How does a helical binder grip a surface made largely of charged side chains and exposed backbone? That is the problem posed by this site on a bacterial iron-binding zinc finger CDGSH type domain-containing protein. Water already solvates such groups well, so a binder must replace whatever interactions it displaces.

Target sequence: MADTIIRGRKNGPLLISGLASYVDGEGNKQTTGGSTVALCRCGASANKPFCDGAHRKISFEAPAIELSVTPADD

The starting design, a 93-residue minibinder: SVEDAEDELDMFIAFIDQIIHDIEQGRLSKREARKLAIKVREFGGYVREDYRAMLRNARSERERRELIEVYRRKSRIAMRLRRKLRRLIRRMN

The two are predicted to dock like this:
Amino acid sequence: MADTIIRGRKNGPLLISGLASYVDGEGNKQTTGGSTVALCRCGASANKPFCDGAHRKISFEAPAIELSVTPADD
Amino acid sequence: SVEDAEDELDMFIAFIDQIIHDIEQGRLSKREARKLAIKVREFGGYVREDYRAMLRNARSERERRELIEVYRRKSRIAMRLRRKLRRLIRRMN
């Protein structure tokens, strides 16, 4: 299986290509609706954990980054 | 850069897609959906602002043309999703 790539947009969210399944704050299983998952790292989103553009409103600053996630030793 | 423009538009599209999905799954009230639609408008404004800055800072005519093409293509996708979102909200109880 290929590594999962998580790209942090400069001054913006973390981006992952694909669909995600998650358990929300009420314990319900959910699936994201599009082909890109955008996760807030600025802390200001009104739709956490997902990006709603708030990073622009608060002038969030963070470097661009790319993480290649390899499964832990198994 | 062209990659930056693609990423920003993809983020915007992802946000609209998620709202539509949540409405279709019955996870949002009409009031909640309306509040998120306001955020869509705000986000769209920032996307447009950033696009204009990228055009001003383009380093070549080729880069400028690529920025215009990406913006046009992905903005059409975003506009279709925004129209669908408005229809869905109008139909909510």

All structures and binding effects here come from computation rather than measurement.

Binder helix 1 runs from target R7, R9 and L15 to the glycine-rich stretch around target G33. Helix 2 lies against target N47, C51 to G53, R56 and K57. Each round modifies the current lead, initially the starting design, and is compared with it. Substitutions carry forward only when the variant ranks better.

## Round 1

E8Q/F15H/H21L/E49Q ranks far worse. No reliable pose emerges, so only the old contacts can guide us. Binder E8 and E49 pair with target R9 and R56, H21 hydrogen-bonds to the target T31 backbone, and F15 rests on target D52. Neutralizing two salt bridges is plausibly costly, though no substitution is isolated.

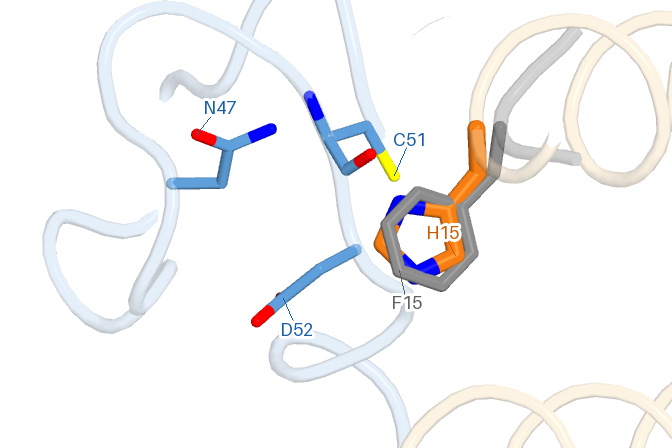
F15H beside target N47, C51 and D52, with the old side chain gray, the new one orange and target residues blue. In every panel, a dashed line is a polar contact in that particular model; a bond that most other predictions lack is treated as absent in the text.

## Round 2

With E8H/M11A/R34E/K35R, predicted binding is weaker. Binder H8 replaces the salt bridge to target R9 with a hydrogen bond and packing, while A11 gives up methionine's packing against target R9, P13 and L15. Binder D4 also loses its backbone hydrogen bond to R9, so a looser hold on that arginine may contribute. Binder positions 34 and 35 make no lasting contact.

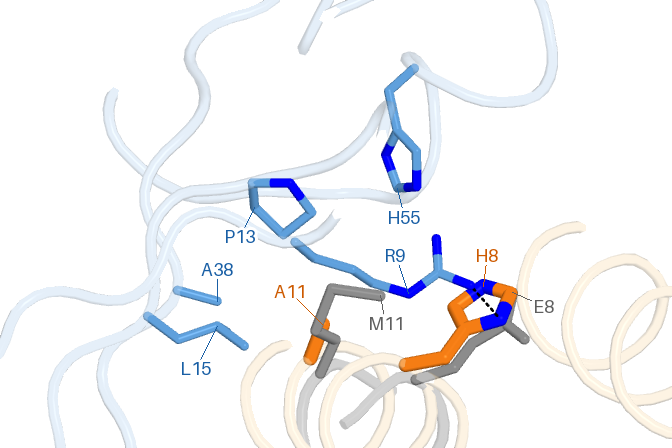
M11A and E8H with target R9, P13, L15, A38 and H55.

## Round 3

F15E/R27H is computed to be strongly unfavorable, and its placement is uncertain. In the current lead, F15 lies against target D52 and R27 hydrogen-bonds to target Q30. A glutamate beside that aspartate could repel it, although losing the arginine may also matter.

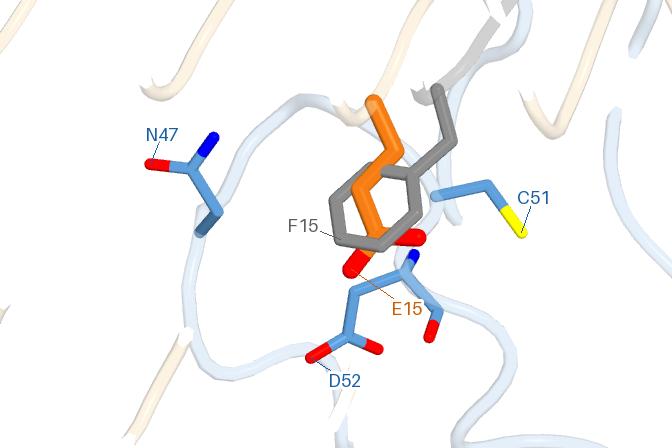
F15E near target N47, C51 and D52.

## Round 4

Y46F/R82M ranks about the same. Binder F46 preserves tyrosine's packing against target R56 and K57 and makes a backbone hydrogen bond to R56, while binder position 82 has no stable partner. The hydroxyl appears dispensable while a ring still lies along these long basic side chains.

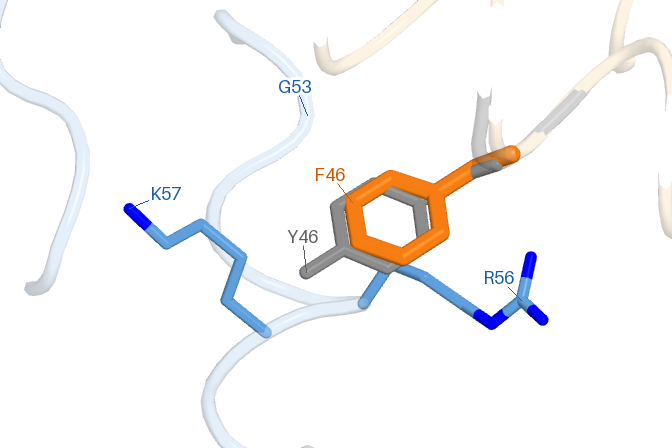
Y46F with target G53, R56 and K57.

## Round 5

A14Q/D17L is predicted to bind worse. Binder Q14 reaches target T32 and hydrogen-bonds to the G33 backbone, but binder Q18 loses its own bond there. L17 keeps contact with target G33 and loses G34. The new glutamine may simply compete for backbone that already has a partner.

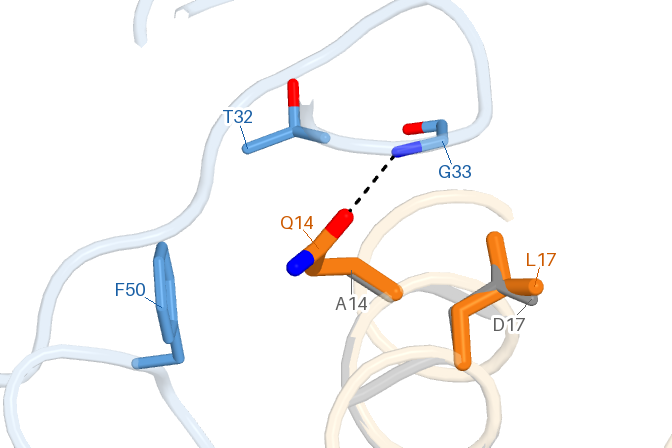
A14Q and D17L near target T32, G33 and F50, with the old binder overlaid on the new pose.

## Round 6

F15T/D17S leaves predicted binding essentially unchanged. Binder T15 still contacts target D52 and adds a hydrogen bond to the C51 backbone, whereas S17 only grazes target G33 and G34. Gains and losses may cancel, but binder position 15 evidently can do without a ring.

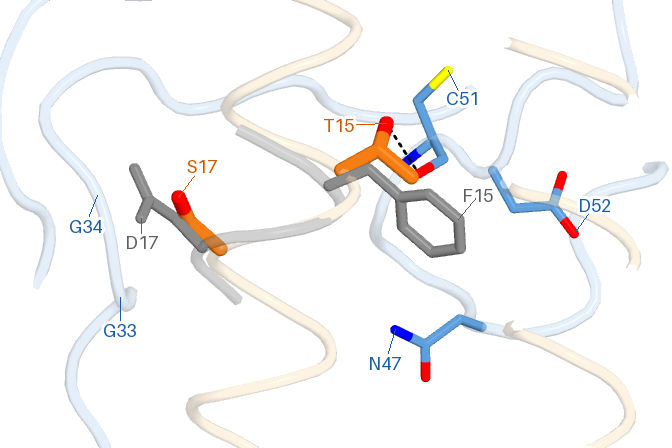
F15T and D17S with target G33, G34, N47, C51 and D52.

## Round 7

Predicted binding is far weaker for D4E/E8K/Y46F/D50K, which has no dependable pose. Lysines replace the binder acids that pair with target R9 and R56. Since Y46F is tolerated in round 4, charge repulsion is the likelier explanation, with the effect of D4E unknown.

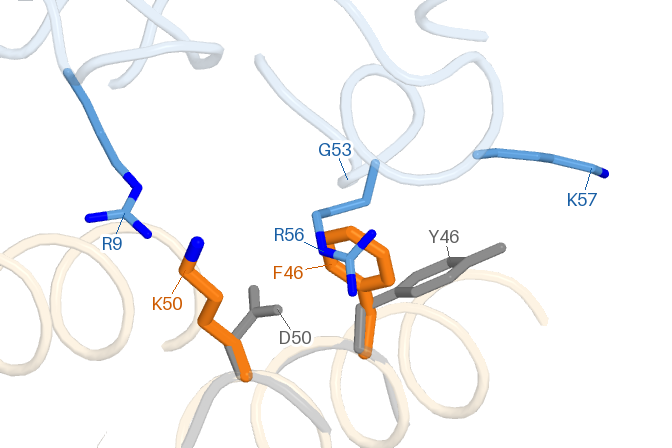
Y46F and D50K with target R9, G53, R56 and K57, the variant overlaid on the earlier design's pose.

## Round 8

E32K/K39H ranks better and becomes the current lead. Binder K39 sits near the like charge of target K57, whereas H39 packs against target A46 and hydrogen-bonds to target D52. Histidine is mostly neutral at physiological pH, so it plausibly relieves repulsion while supplying a polar partner. E32K comes along without a persistent contact, and its share is unresolved.

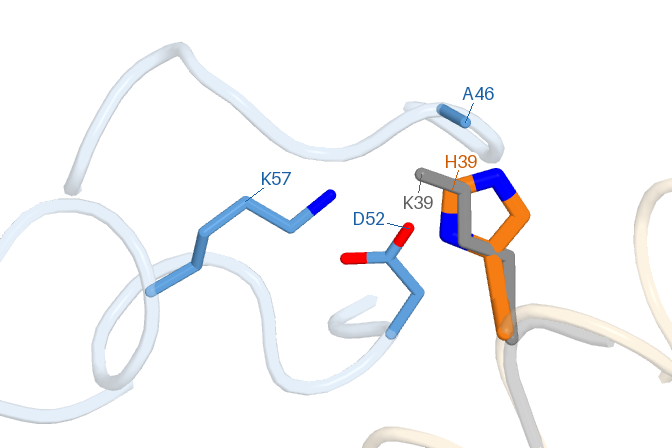
K39H among target A46, D52 and K57.

## Round 9

D4A/D10N/A14G/Y46R ranks far worse, and the complex cannot be modelled with confidence. Two binder acids disappear, glycine removes the methyl group touching target T36, and arginine replaces the ring beside target R56 and K57. Poorer charge matching and a floppier helix are both reasonable suspects.

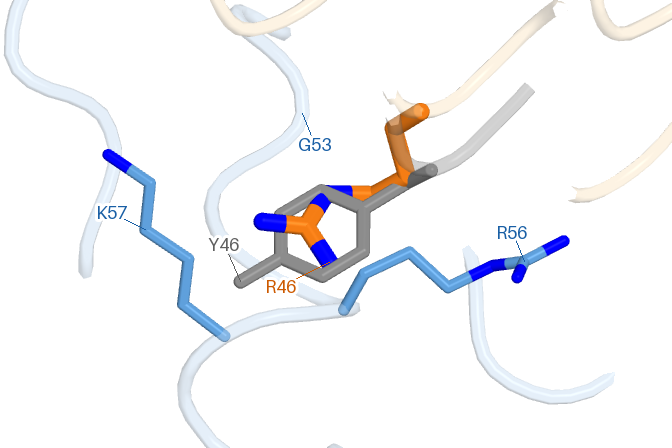
Y46R beside target G53, R56 and K57.

## Round 10

M11D/F15K is predicted to bind much worse, again without a trustworthy pose. Binder M11 lies against target R9, P13 and L15, and F15 against target N47 and D52. Although each new charge has an opposite charge nearby, the cost of partly burying them may outweigh any attraction.

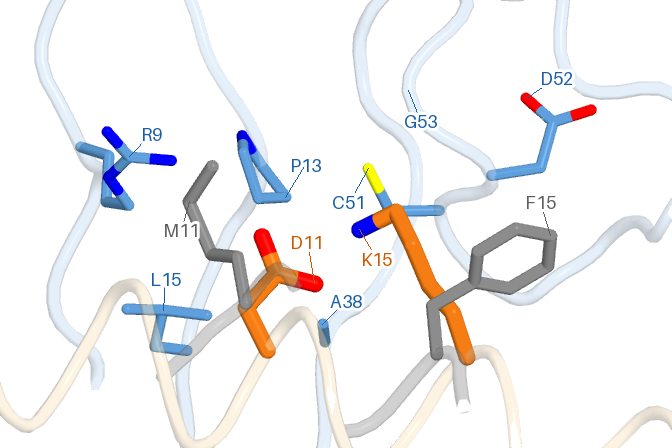
M11D and F15K with target R9, P13, L15, C51 and D52.

## Round 11

E8D/Y46A is computed to be unfavorable. The shorter binder D8 retains the salt bridge to target R9 but no longer packs against it. Alanine at binder position 46 touches target R56 but loses K57, and binder H39 loses its bond to target D52. Side-chain reach seems to matter alongside charge.

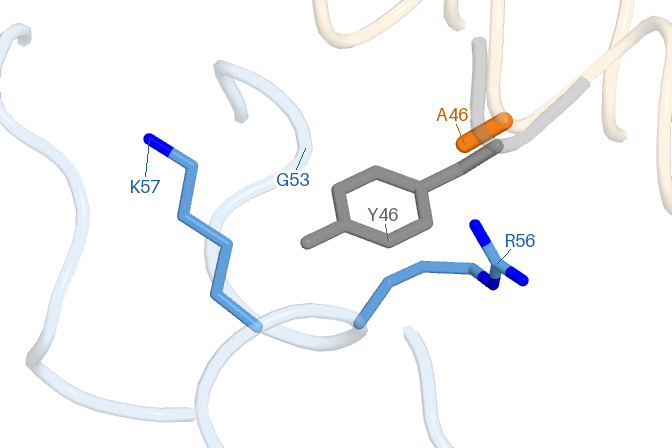
Y46A near target G53, R56 and K57.

## Round 12

Predicted binding is stronger with M11A/Q25R, and both substitutions join the current lead. Binder A11 only brushes target P13, L15 and A38, R25 just reaches target Q30, and binder R27 gains a salt bridge to target D24. These contacts do not fully explain the gain. M11A also appears in the weaker variant of round 2, a warning against judging one substitution by its group.

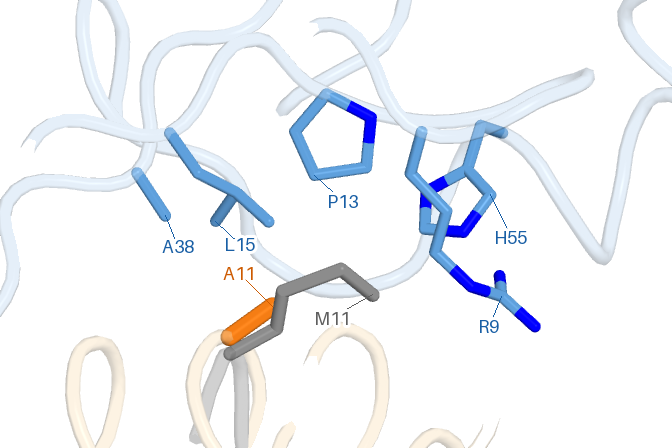
M11A with target R9, P13, L15, A38 and H55.

## Round 13

E3Q/D17E/L28M/M79R is computed to be favorable and becomes the current lead. Binder Q3 keeps its packing against target R7 but gives up the salt bridge, and E17 touches target G34 as aspartate does. Binder positions 28 and 79 have no regular target partner. Binder L36 gains contact with target A46 while other packing is lost, so the contacts offer no clear explanation.

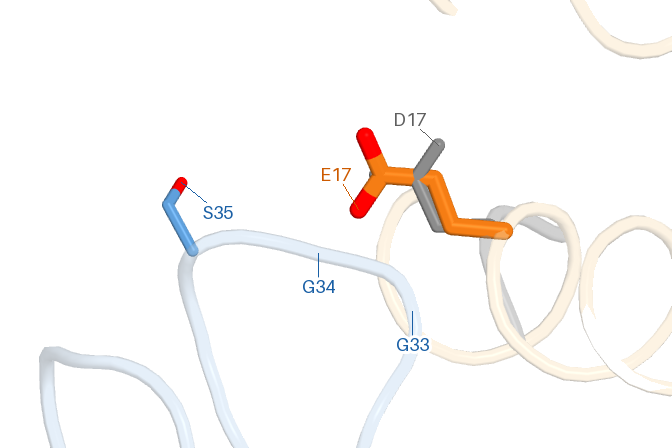
D17E beside target G33, G34 and S35.

## Round 14

A14L/E17Y/Q18S/Y46Q ranks far worse. Binder L14 and Y17 find new packing, including target F50 and Y22 respectively, but the pose shifts. S18 bonds to target N47 instead of the G33 backbone, Q46 scarcely reaches target R56, and binder E8 and H21 lose their bonds to target R9 and T31. The added bulk may displace more useful interactions than it creates.

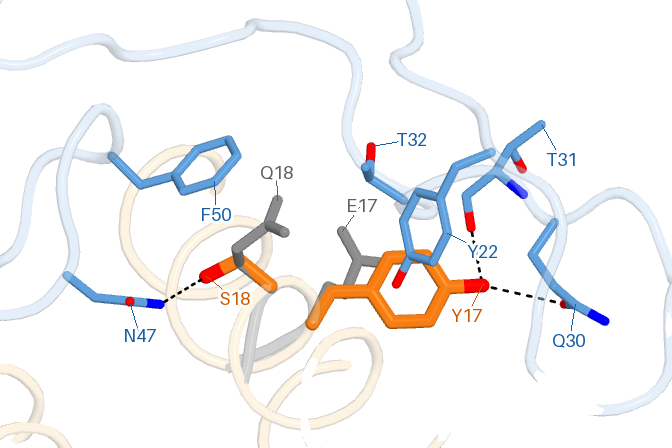
E17Y and Q18S with target Y22, Q30, T31, T32, N47 and F50, the old binder overlaid on the new pose.

## Round 15

For E17Y/Q18Y, predicted binding is much weaker. The rings lie against target G33 and F50, but binder Q18's hydrogen bond to the G33 backbone is gone, as is a bond from binder H21 to target T31. Large aromatics seem poorly suited to this polar network.

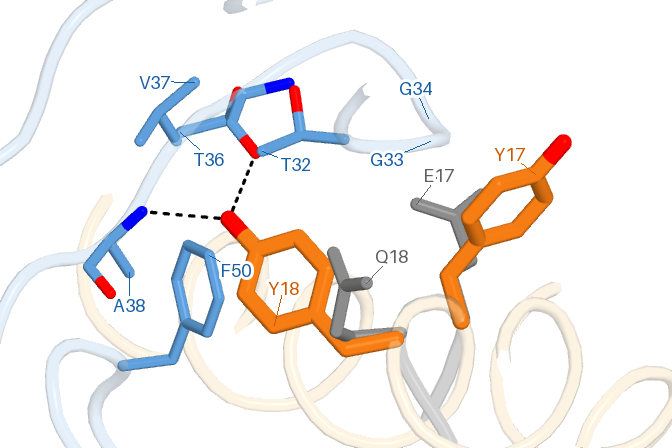
Q18Y and E17Y near target T32, G33, G34, T36 and F50.

## Round 16

D7Q/D10E is computed to be roughly neutral. Binder position 7 loses its salt bridge to target R7, while E10 forms one and hydrogen-bonds to target T36. Apparently the acid can be supplied from the next helical turn.

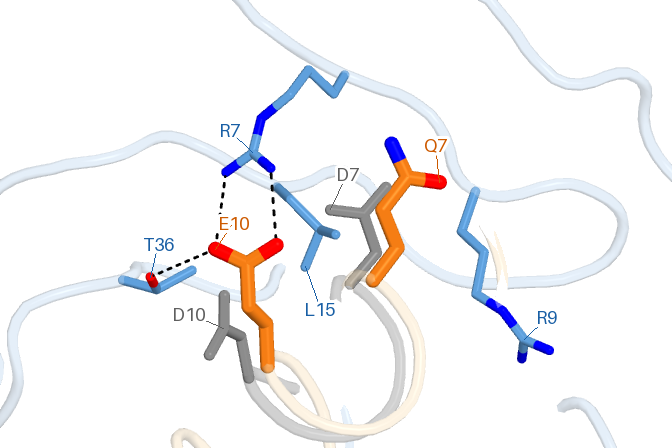
D7Q and D10E with target R7, R9, L15 and T36.

## Round 17

D7P/R25P is predicted to bind far worse. Binder P7 touches target R9 but abandons R7 and L15, P25 has no stable contact, and binder D4 loses its salt bridge to R9. Proline lacks a backbone NH, so either substitution could also distort helix 1.

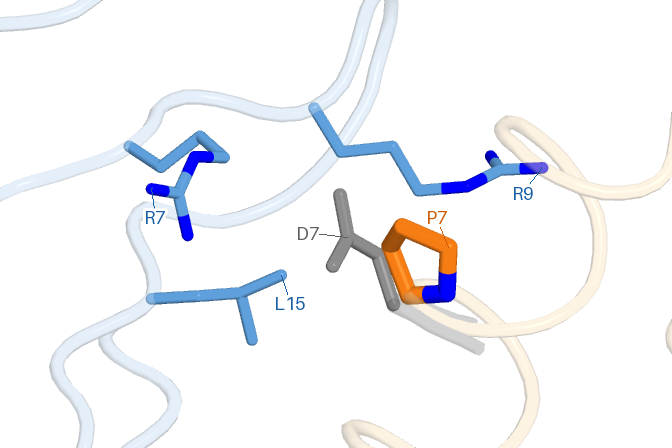
D7P beside target R7, R9 and L15.

## Round 18

H21L/R27L/L36R/E49Y is computed to be highly unfavorable. Binder L21 cannot reproduce histidine's hydrogen bonds to target T31, L27 hardly meets target Q30, and Y49 forfeits the salt bridge to target R56. New bonds, including one from binder R36 to the target A46 backbone, apparently fail to compensate.

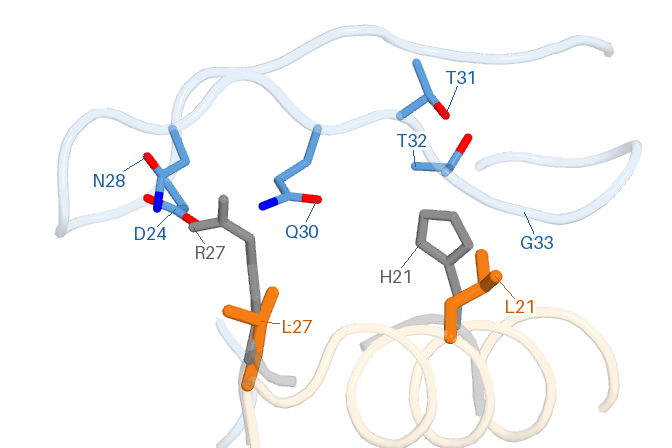
H21L and R27L with target D24, Q30, T31, T32 and G33.

## Round 19

Q3Y/R27H/F43Q/Y46Q ranks much worse. Binder F43 spans target C51, D52 and G53, whereas Q43 covers only G53, and Y3 loses target R7. Binder H27 and Q46 hydrogen-bond to target Q30 and the G53 backbone, which suggests that such bonds cannot replace the lost packing.

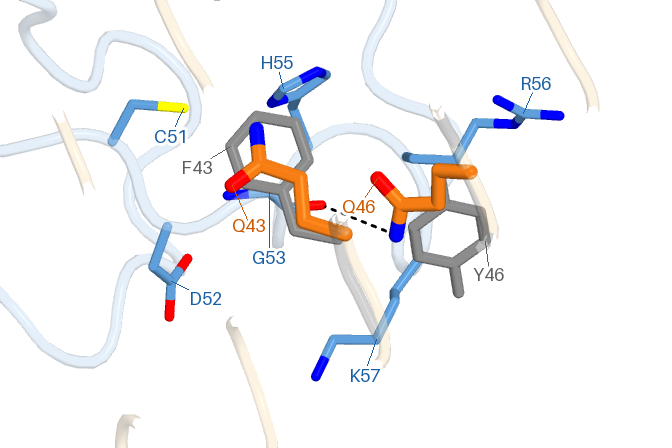
F43Q and Y46Q with target C51, D52, G53, H55, R56 and K57.

## What the target wants

The best design comes from round 13. It carries E3Q/M11A/D17E/Q25R/L28M/E32K/K39H/M79R, ranks far better than the start and has a confidently predicted interface.

Final sequence: SVQDAEDELDAFIAFIEQIIHDIERGRMSKRKARKLAIHVREFGGYVREDYRAMLRNARSERERRELIEVYRRKSRIARRLRRKLRRLIRRMN

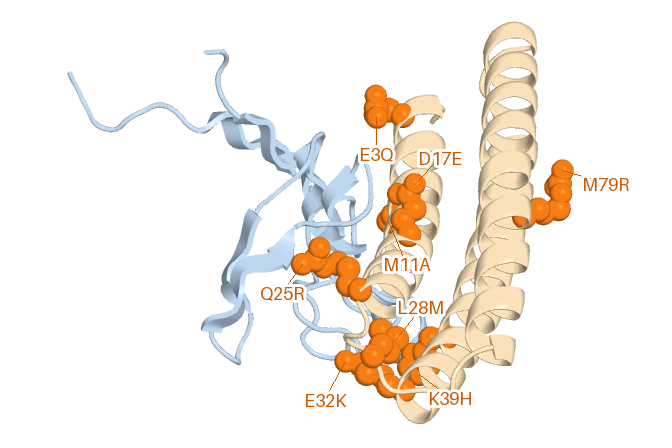
The final complex, with the target pale blue, the binder pale orange and side chains that differ from the start as orange spheres.

The predictions favor acids facing both basic patches: binder D4, D7 and E8 opposite target R7 and R9, and binder E42, E49 and D50 opposite target R56 and K57. They favor hydrogen-bonding side chains at binder Q18 and H21 for target G33 and T31, and histidine over lysine at binder position 39, near target D52 and K57.

For packing, the preferred designs keep aromatic rings at binder positions 43 and 46 and alanine at 14. Binder position 11 can be small, and 15 accepts phenylalanine or threonine. Because substitutions come in groups, these preferences remain inferences. On that basis, the predictions favor avoiding positive charge opposite the target's arginines, charged residues at binder positions 11 and 15, bulky rings at 17 and 18, and proline in helix 1.